A broad tryptophan, set in a greasy patch with an acidic residue close by, is what most distinguishes this site. It belongs to a 4'-phosphopantetheinyl transferase domain-containing protein from Rhodanobacteraceae, and the binder is a nanobody. Every structure and every effect on binding described here came from a structure prediction model, so they are reasonable guesses, not measurements.

Target sequence: MLPVGRHGALRFNWSHSGERALVAVARSVQPGIDLEHRARRTRDVQALARRFFAEAEATALARCDDAGRPLHFLRLWTAKEALLKAQGRGLAFGMDRVAVSVGPGAPELLAFEGEALEDWHLKELICDEAWVAALAWRGQPMEVRWRGDFE
Starting nanobody: QVQLVETGGGLVQTGGSLRLSCKASGRTSNILMMGWFRQAPGKERDFVAKILLALGLTTYADSVKGRFTISRDNASNMVYLLMNNLKPEDTAVYYCAALVYRELPSGGKTNTVYWGQGTQVTVSS

Here is the predicted structure of the unmutated complex.
Amino acid sequence: MLPVGRHGALRFNWSHSGERALVAVARSVQPGIDLEHRARRTRDVQALARRFFAEAEATALARCDDAGRPLHFLRLWTAKEALLKAQGRGLAFGMDRVAVSVGPGAPELLAFEGEALEDWHLKELICDEAWVAALAWRGQPMEVRWRGDFE
Amino acid sequence: QVQLVETGGGLVQTGGSLRLSCKASGRTSNILMMGWFRQAPGKERDFVAKILLALGLTTYADSVKGRFTISRDNASNMVYLLMNNLKPEDTAVYYCAALVYRELPSGGKTNTVYWGQGTQVTVSS
Repeated sequence: MLPVGRHGALRFNWSHSGERALVAVARSVQPGIDLEHRARRTRDVQALARRFFAEAEATALARCDDAGRPLHFLRLWTAKEALLKAQGRGLAFGMDRVAVSVGPGAPELLAFEGEALEDWHLKELICDEAWVAALAWRGQPMEVRWRGDFE
Repeated sequence: QVQLVETGGGLVQTGGSLRLSCKASGRTSNILMMGWFRQAPGKERDFVAKILLALGLTTYADSVKGRFTISRDNASNMVYLLMNNLKPEDTAVYYCAALVYRELPSGGKTNTVYWGQGTQVTVSS
């Protein structure tokens, strides 16, 4: 009989968009993953960010050129959804209570109300011409490993 | 400020389908997200699905992915939940919810969730 405490509980989260899905599996932490497709036309993202996101995020998004702003909005949305899924507090926890950096580099967690930032990890998994995906978890730093191909 | 009315509940056999509807009225332009929650007797209210109204981005609970579809008709202020391949564990009162965002005069922000009255879904085995 294997000792129960040695293995820790397996946890998972998955996300589906269009024809594709991602599944995150982890031992001892609850992962949150979000996958979004870029194919739709996107309008009024600045107004949405001003009303829905943290003030610093909306300000940073306003500095993006018009061509890049929809992508950066989707990167913010995807990262924030991954974090909120991992947190597990549901609809009532507002998107403006978590803040993520905007820019050409990897997104970074800047603020998360009621959470110790050093406990949280955020990683952008995909940012290409068609897809954006992000992964988040609370706990120890962990190495992310891919299984299978995204296709 | 926002009123939500659910319709479409009922009794259905395992494997069946239902479509729930939620009509929003009042100050609907301030609604950023709408969604569905459900509550079985003696249990907490559980998340089912949500949709960001402006962009159509959707999120589902793991237990309903692939079976349920949330959608929106902007012109009629309606949100729908199409439930396919229903199971006895889907039996619950289903509540429509709306997340309304407001900027406070102080410069801060607030979120308020408005709830509908609920509609009963019963899946017979």

Numbering is sequential along each chain. The tryptophan is the target's W77, on a helix that also carries E81. Around them lie the target's L48, F52, F73 and L91. In the starting design, binder L52 and L57 (CDR2) packed against W77, and L55 covered T42, L48 and F73. Binder K50 formed a salt bridge with E81, and T59 hydrogen-bonded to the same acid. From CDR3, L99 rested on F52 and L91, Y101 on R51, and N111 hydrogen-bonded to D96. This design was the first incumbent.

## Mutant 1: S to T at position 29

S29 sits in CDR1, at the rim, where it only just reached the target's R51. The replacement brought no predicted change, and the incumbent stayed. T29 had no lasting contact with the target, which probably explains why one small hydroxyl side chain served as well as another.

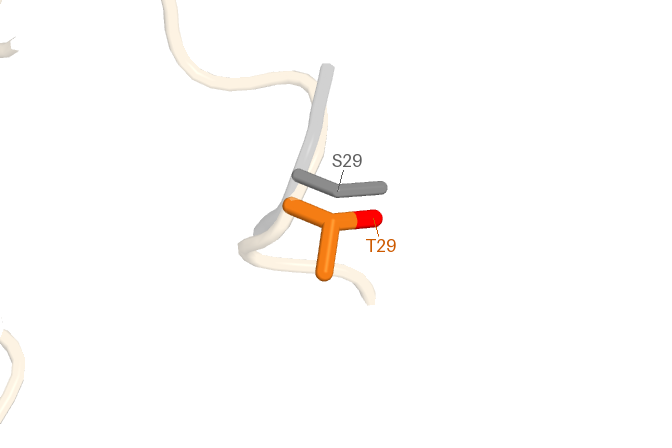
S to T at position 29, old side chain gray and new one orange; target residues are blue in these close-ups, but none lies near enough to be drawn here. In every panel, a dashed line is a polar contact in that particular model; the text follows the consensus of the predictions, so the two can differ.

## Mutant 2: L to I at 55, T to I at 58, N to Y at 111

Binder L55 covered T42, L48 and F73, T58 beside it in CDR2 touched nothing steadily, and N111 in CDR3 hydrogen-bonded to D96. Together the three replacements gave a large predicted loss, so the incumbent stayed. The model no longer placed the nanobody with confidence, leaving no new contacts to read and no way to divide the blame.

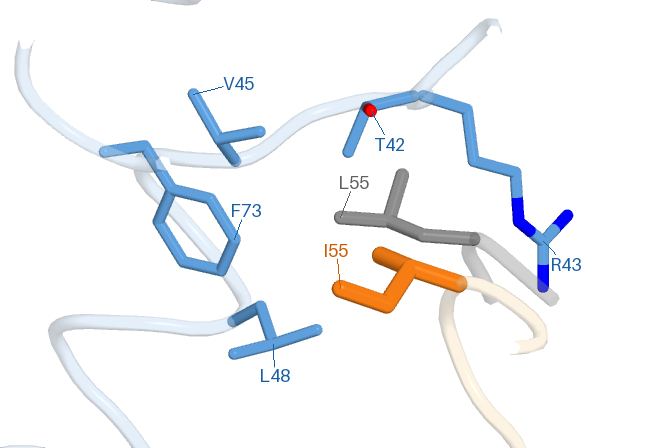
L to I at position 55, with the target's T42, R43, V45, L48 and F73.

## Mutant 3: A to S at position 54

A54, in CDR2, lay against the target's L48. Its replacement left the prediction level, and the incumbent was kept. S54 still rested on L48; the added hydroxyl is small, which may be why it was tolerated.

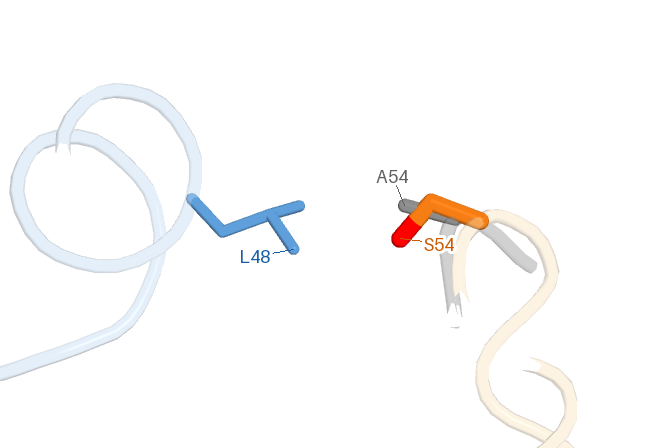
A to S at position 54, beside the target's L48.

## Mutant 4: L to K at position 57

L57, near the end of CDR2, packed on W77. This single replacement produced a large predicted loss, and the incumbent stood. No trustworthy arrangement of the complex emerged. The likely reason is that a charged lysine is a poor substitute for a greasy side chain against tryptophan.

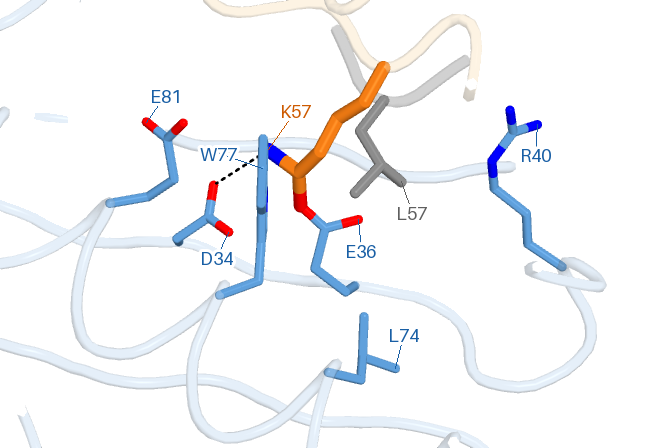
L to K at position 57, with the target's D34, E36, R40, L74, W77 and E81.

## Mutant 5: L to A at position 99

L99, in CDR3, packed on F52 and L91. Cutting it back to alanine gave a clear predicted gain, and this mutant became the incumbent. A99 now touched F93, as did binder M33 and F37, which both gave up L91, while binder F47 reached A92. The smaller side chain may have let the nanobody settle nearer F93.

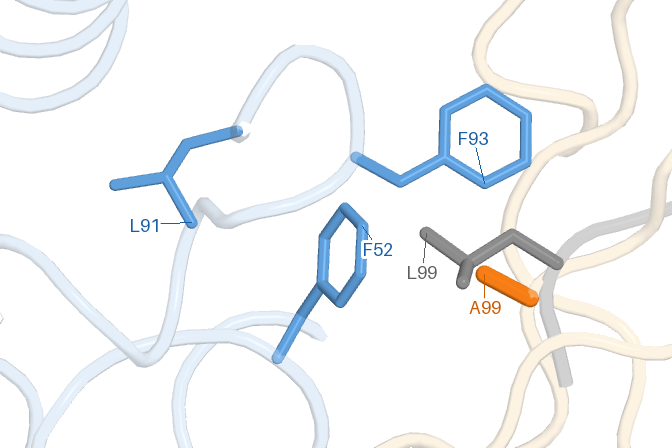
L to A at position 99, with the target's F52, L91 and F93.

## Mutant 6: K to Y at 50, L to K at 52

In the new incumbent, K50 held its salt bridge with E81, hydrogen-bonded to the backbone of A92, and packed on A92 and F93. L52 lay among L48, F52 and W77. The paired replacements led to a large predicted loss and were not carried forward. The predicted complex lost its definition. Tyrosine cannot supply the positive charge E81 had been paired with, and lysine puts charge among greasy residues; either could be responsible.

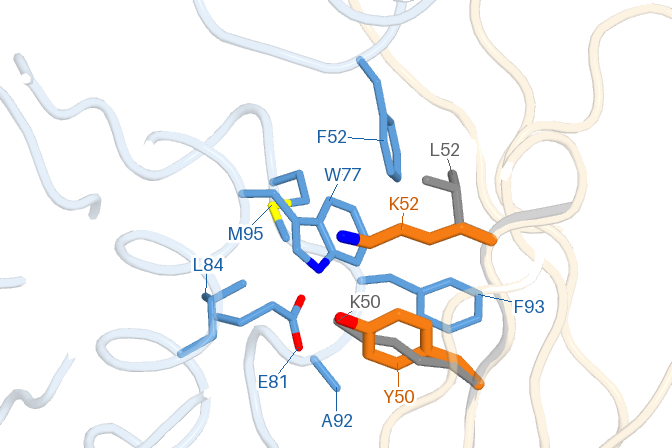
K to Y at 50 and L to K at 52, laid onto the earlier design's pose, with the target's F52, W77, E81, L84, A92, F93 and M95.

## Mutant 7: S to N at 29, L to Y at 32, A to K at 97

S29 grazed R51, L32 (CDR1) packed on R51 and F52, and A97 (CDR3) rested on F93. With all three replaced, the prediction was a large loss, and the incumbent remained. The binding mode became uncertain. A lysine facing F93 is a plausible culprit, though the other two replacements cannot be excluded.

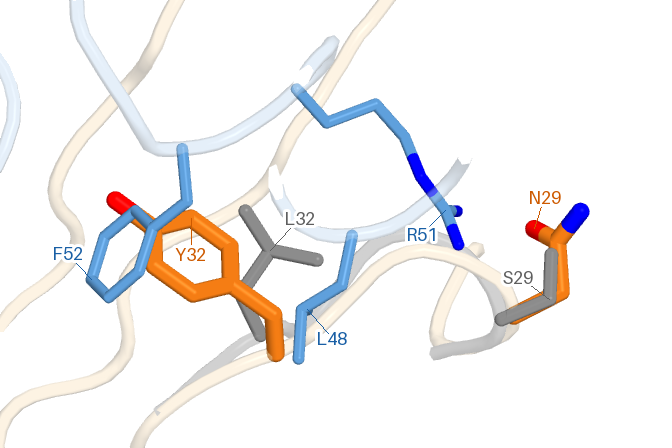
L to Y at 32 and S to N at 29, laid onto the earlier design's pose, with the target's L48, R51 and F52.

## Mutant 8: L to Q at 57, Y to F at 101

L57 still packed on W77, and Y101, in CDR3, on R51. The pair brought another large predicted loss, and the incumbent held. Again the model gave no dependable placement. Glutamine, though uncharged, is polar, and may suit W77 as poorly as lysine seemed to; the part played by F101 stayed unresolved.

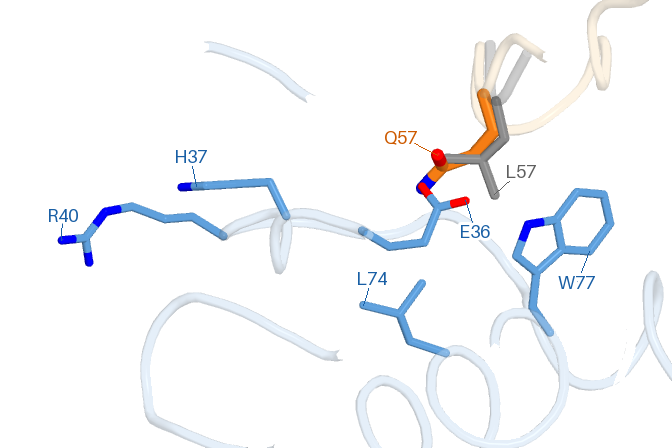
L to Q at position 57, with the target's E36, H37, R40, L74 and W77.

## Mutant 9: N to H at position 111

In this incumbent N111 no longer bonded to D96 and merely skirted R51, F52 and D96. Replacing it made no predicted difference overall, so the incumbent stayed. Contacts did shift: H111 hydrogen-bonded to the backbone of A92 and packed on A92, F93 and G94, while K50 lost its own bond to the A92 backbone and M33 lost F52. Gains and losses probably cancelled.

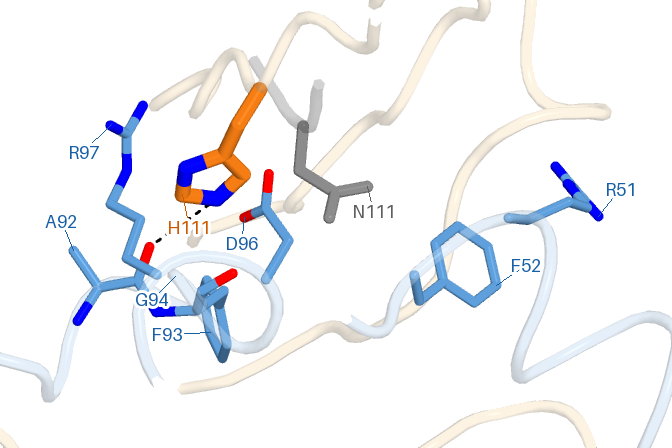
N to H at position 111, with the target's R51, F52, A92, F93, G94, D96 and R97.

## Mutant 10: K to R at 50, A to L at 99, S to N at 106

K50 bridged to E81 and bonded to the A92 backbone, A99 touched F93, and S106, in CDR3, had no steady contact. This set gave a clear predicted gain and became the incumbent. R50 kept every contact of the lysine, L99 packed on F52 as well as F93, and N106 still touched nothing. Leucine's extra greasy surface may have helped, but the three were never separated.

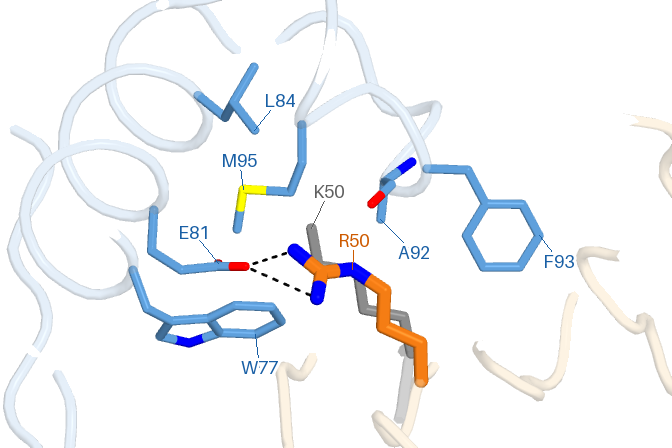
K to R at position 50, with the target's W77, E81, L84, A92, F93 and M95.

## Mutant 11: R to K at 50, A to G at 54

R50 held E81 and the A92 backbone and packed on A92 and F93; A54 packed on L48. The two replacements together gave a clear predicted loss, leaving the incumbent in place. K50 kept the salt bridge but lost the backbone bond and F93, and G54 let go of L48, though L55 picked up V45. Less contact on both sides of CDR2 fits the result.

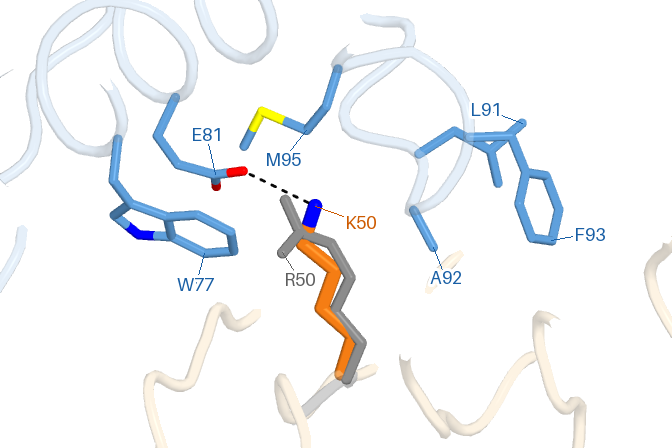
R to K at position 50, with the target's W77, E81, L91, A92, F93 and M95.

## Mutant 12: N to H at 111, V to P at 113

N111 skimmed R51 and D96, and V113, near the end of CDR3, packed on F93. The pair earned a clear predicted gain and became the incumbent. H111 now hydrogen-bonded to D96 and to the backbone of R51 and packed on F52, while P113 gave up F93. The new polar contacts probably outweighed that loss, though proline's share is unknown.

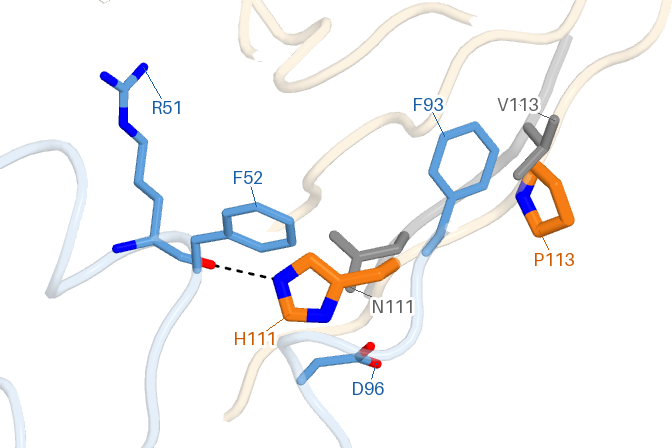
N to H at 111 and V to P at 113, with the target's R51, F52, F93 and D96.

## Mutant 13: L to M at 52, L to I at 57

L52 nestled among L48, F52, F73 and W77, and L57 packed on L74 and W77. The replacements, both greasy, gave a clear predicted loss, and the incumbent stayed. M52 kept all four contacts, whereas I57 exchanged L74 for R40. Packing by T59 on E81 and K109 on R51 also went. Shape may matter here as well as greasiness.

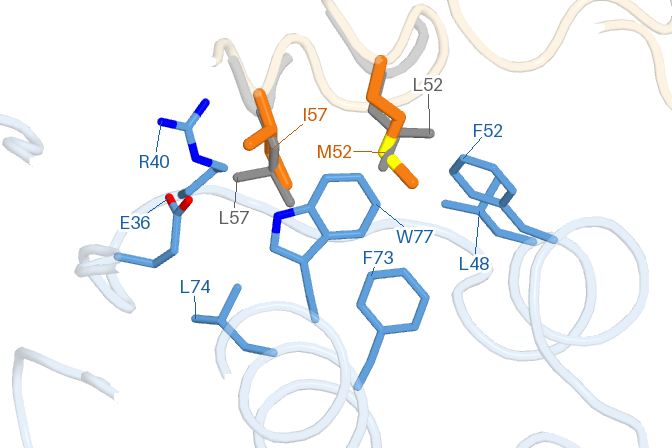
L to M at 52 and L to I at 57, with the target's E36, R40, L48, F52, F73, L74 and W77.

## Mutant 14: L to E at 55, L to R at 99

L55 packed on L48 and F73, and L99 on F52 and F93. Both replacements introduced charge, and the outcome was a large predicted loss; the incumbent stood. No reliable pose was left to examine. Charge set against greasy target residues is the likely cause, at one position or both.

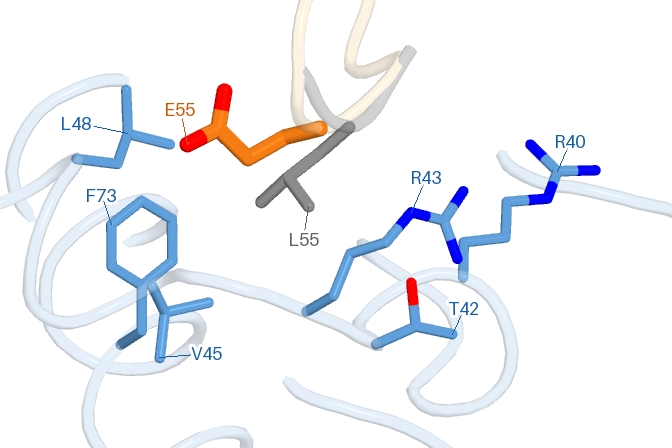
L to E at position 55, laid onto the earlier design's pose, with the target's R40, T42, R43, V45, L48 and F73.

## Mutant 15: L to V at position 52

L52 still touched L48, F52, F73 and W77. Trimming it to valine alone caused a large predicted loss, and the incumbent was retained. V52 kept L48 and W77 but lost F52 and F73, presumably because it is shorter. Packing by T59, K109 and H111 weakened too.

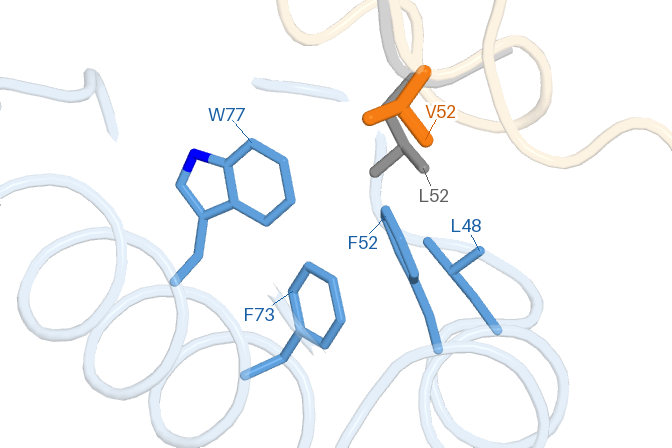
L to V at position 52, with the target's L48, F52, F73 and W77.

## Mutant 16: G to D at 35, Y to F at 101

G35, at the end of CDR1, came close to F93 without much contact, and Y101 packed on R51. Together the replacements gave a large predicted loss and were not kept. F101 still packed on R51, D35 touched nothing, and K109 lost its bond to the backbone of F53. An acid placed near greasy F93 is a possible cause, but the contacts do not settle it.

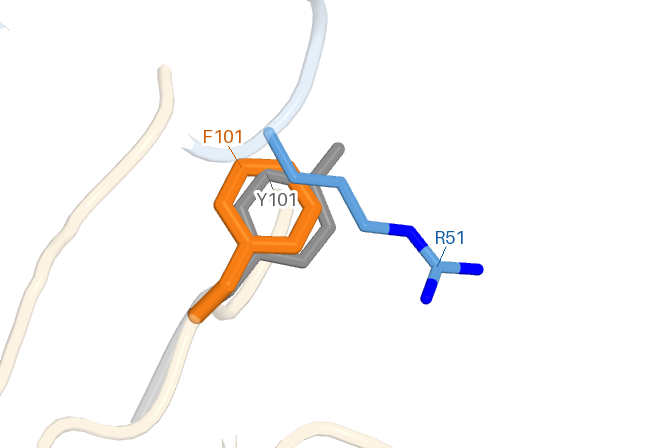
Y to F at position 101, with the target's R51.

## The design that stood at the end

The best design overall was mutant 12, a large predicted gain over the starting nanobody, with moderate confidence in its modelled interface. It differs from the start by R50, N106, H111 and P113; position 99 returned to leucine.

Final nanobody: QVQLVETGGGLVQTGGSLRLSCKASGRTSNILMMGWFRQAPGKERDFVARILLALGLTTYADSVKGRFTISRDNASNMVYLLMNNLKPEDTAVYYCAALVYRELPNGGKTHTPYWGQGTQVTVSS

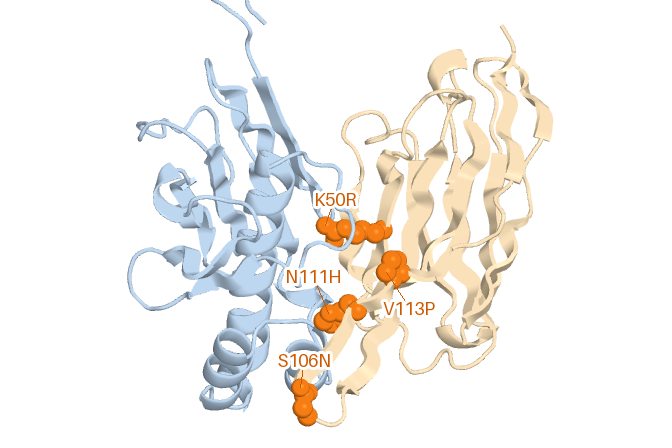
The whole final complex, target pale blue and binder pale orange, with the side chains that differ from the start as orange spheres.

## What this target wants from a binder

The predictions favor a greasy CDR2 laid over W77 and its neighbors. Position 52 wants leucine: valine alone was costly, and methionine appeared only in a losing pair. Position 57 also favors leucine; lysine alone was costly, while glutamine and isoleucine failed in company. Leucine is the safest choice at 55, though its replacements were never tested singly. At 54, alanine or serine will do.

Position 50 needs a positive charge to meet E81. Arginine and lysine both managed it, with arginine present in the best design.

In CDR3, position 99 accepted alanine or leucine, depending on the surrounding design, while arginine there was part of a large loss. Histidine at 111 suits D96 and the R51 backbone, yet alone in an earlier incumbent it changed nothing, so its value may depend on its partners, including proline at 113. Tyrosine at 101 is best left alone, since phenylalanine was seen only in losing pairs.

Above all, avoid placing charge against the greasy surface formed by L48, F52, F73, W77 and F93. The evidence is firmest at position 57, and only suggestive at 35, 52, 55, 97 and 99, where charged replacements always came with others.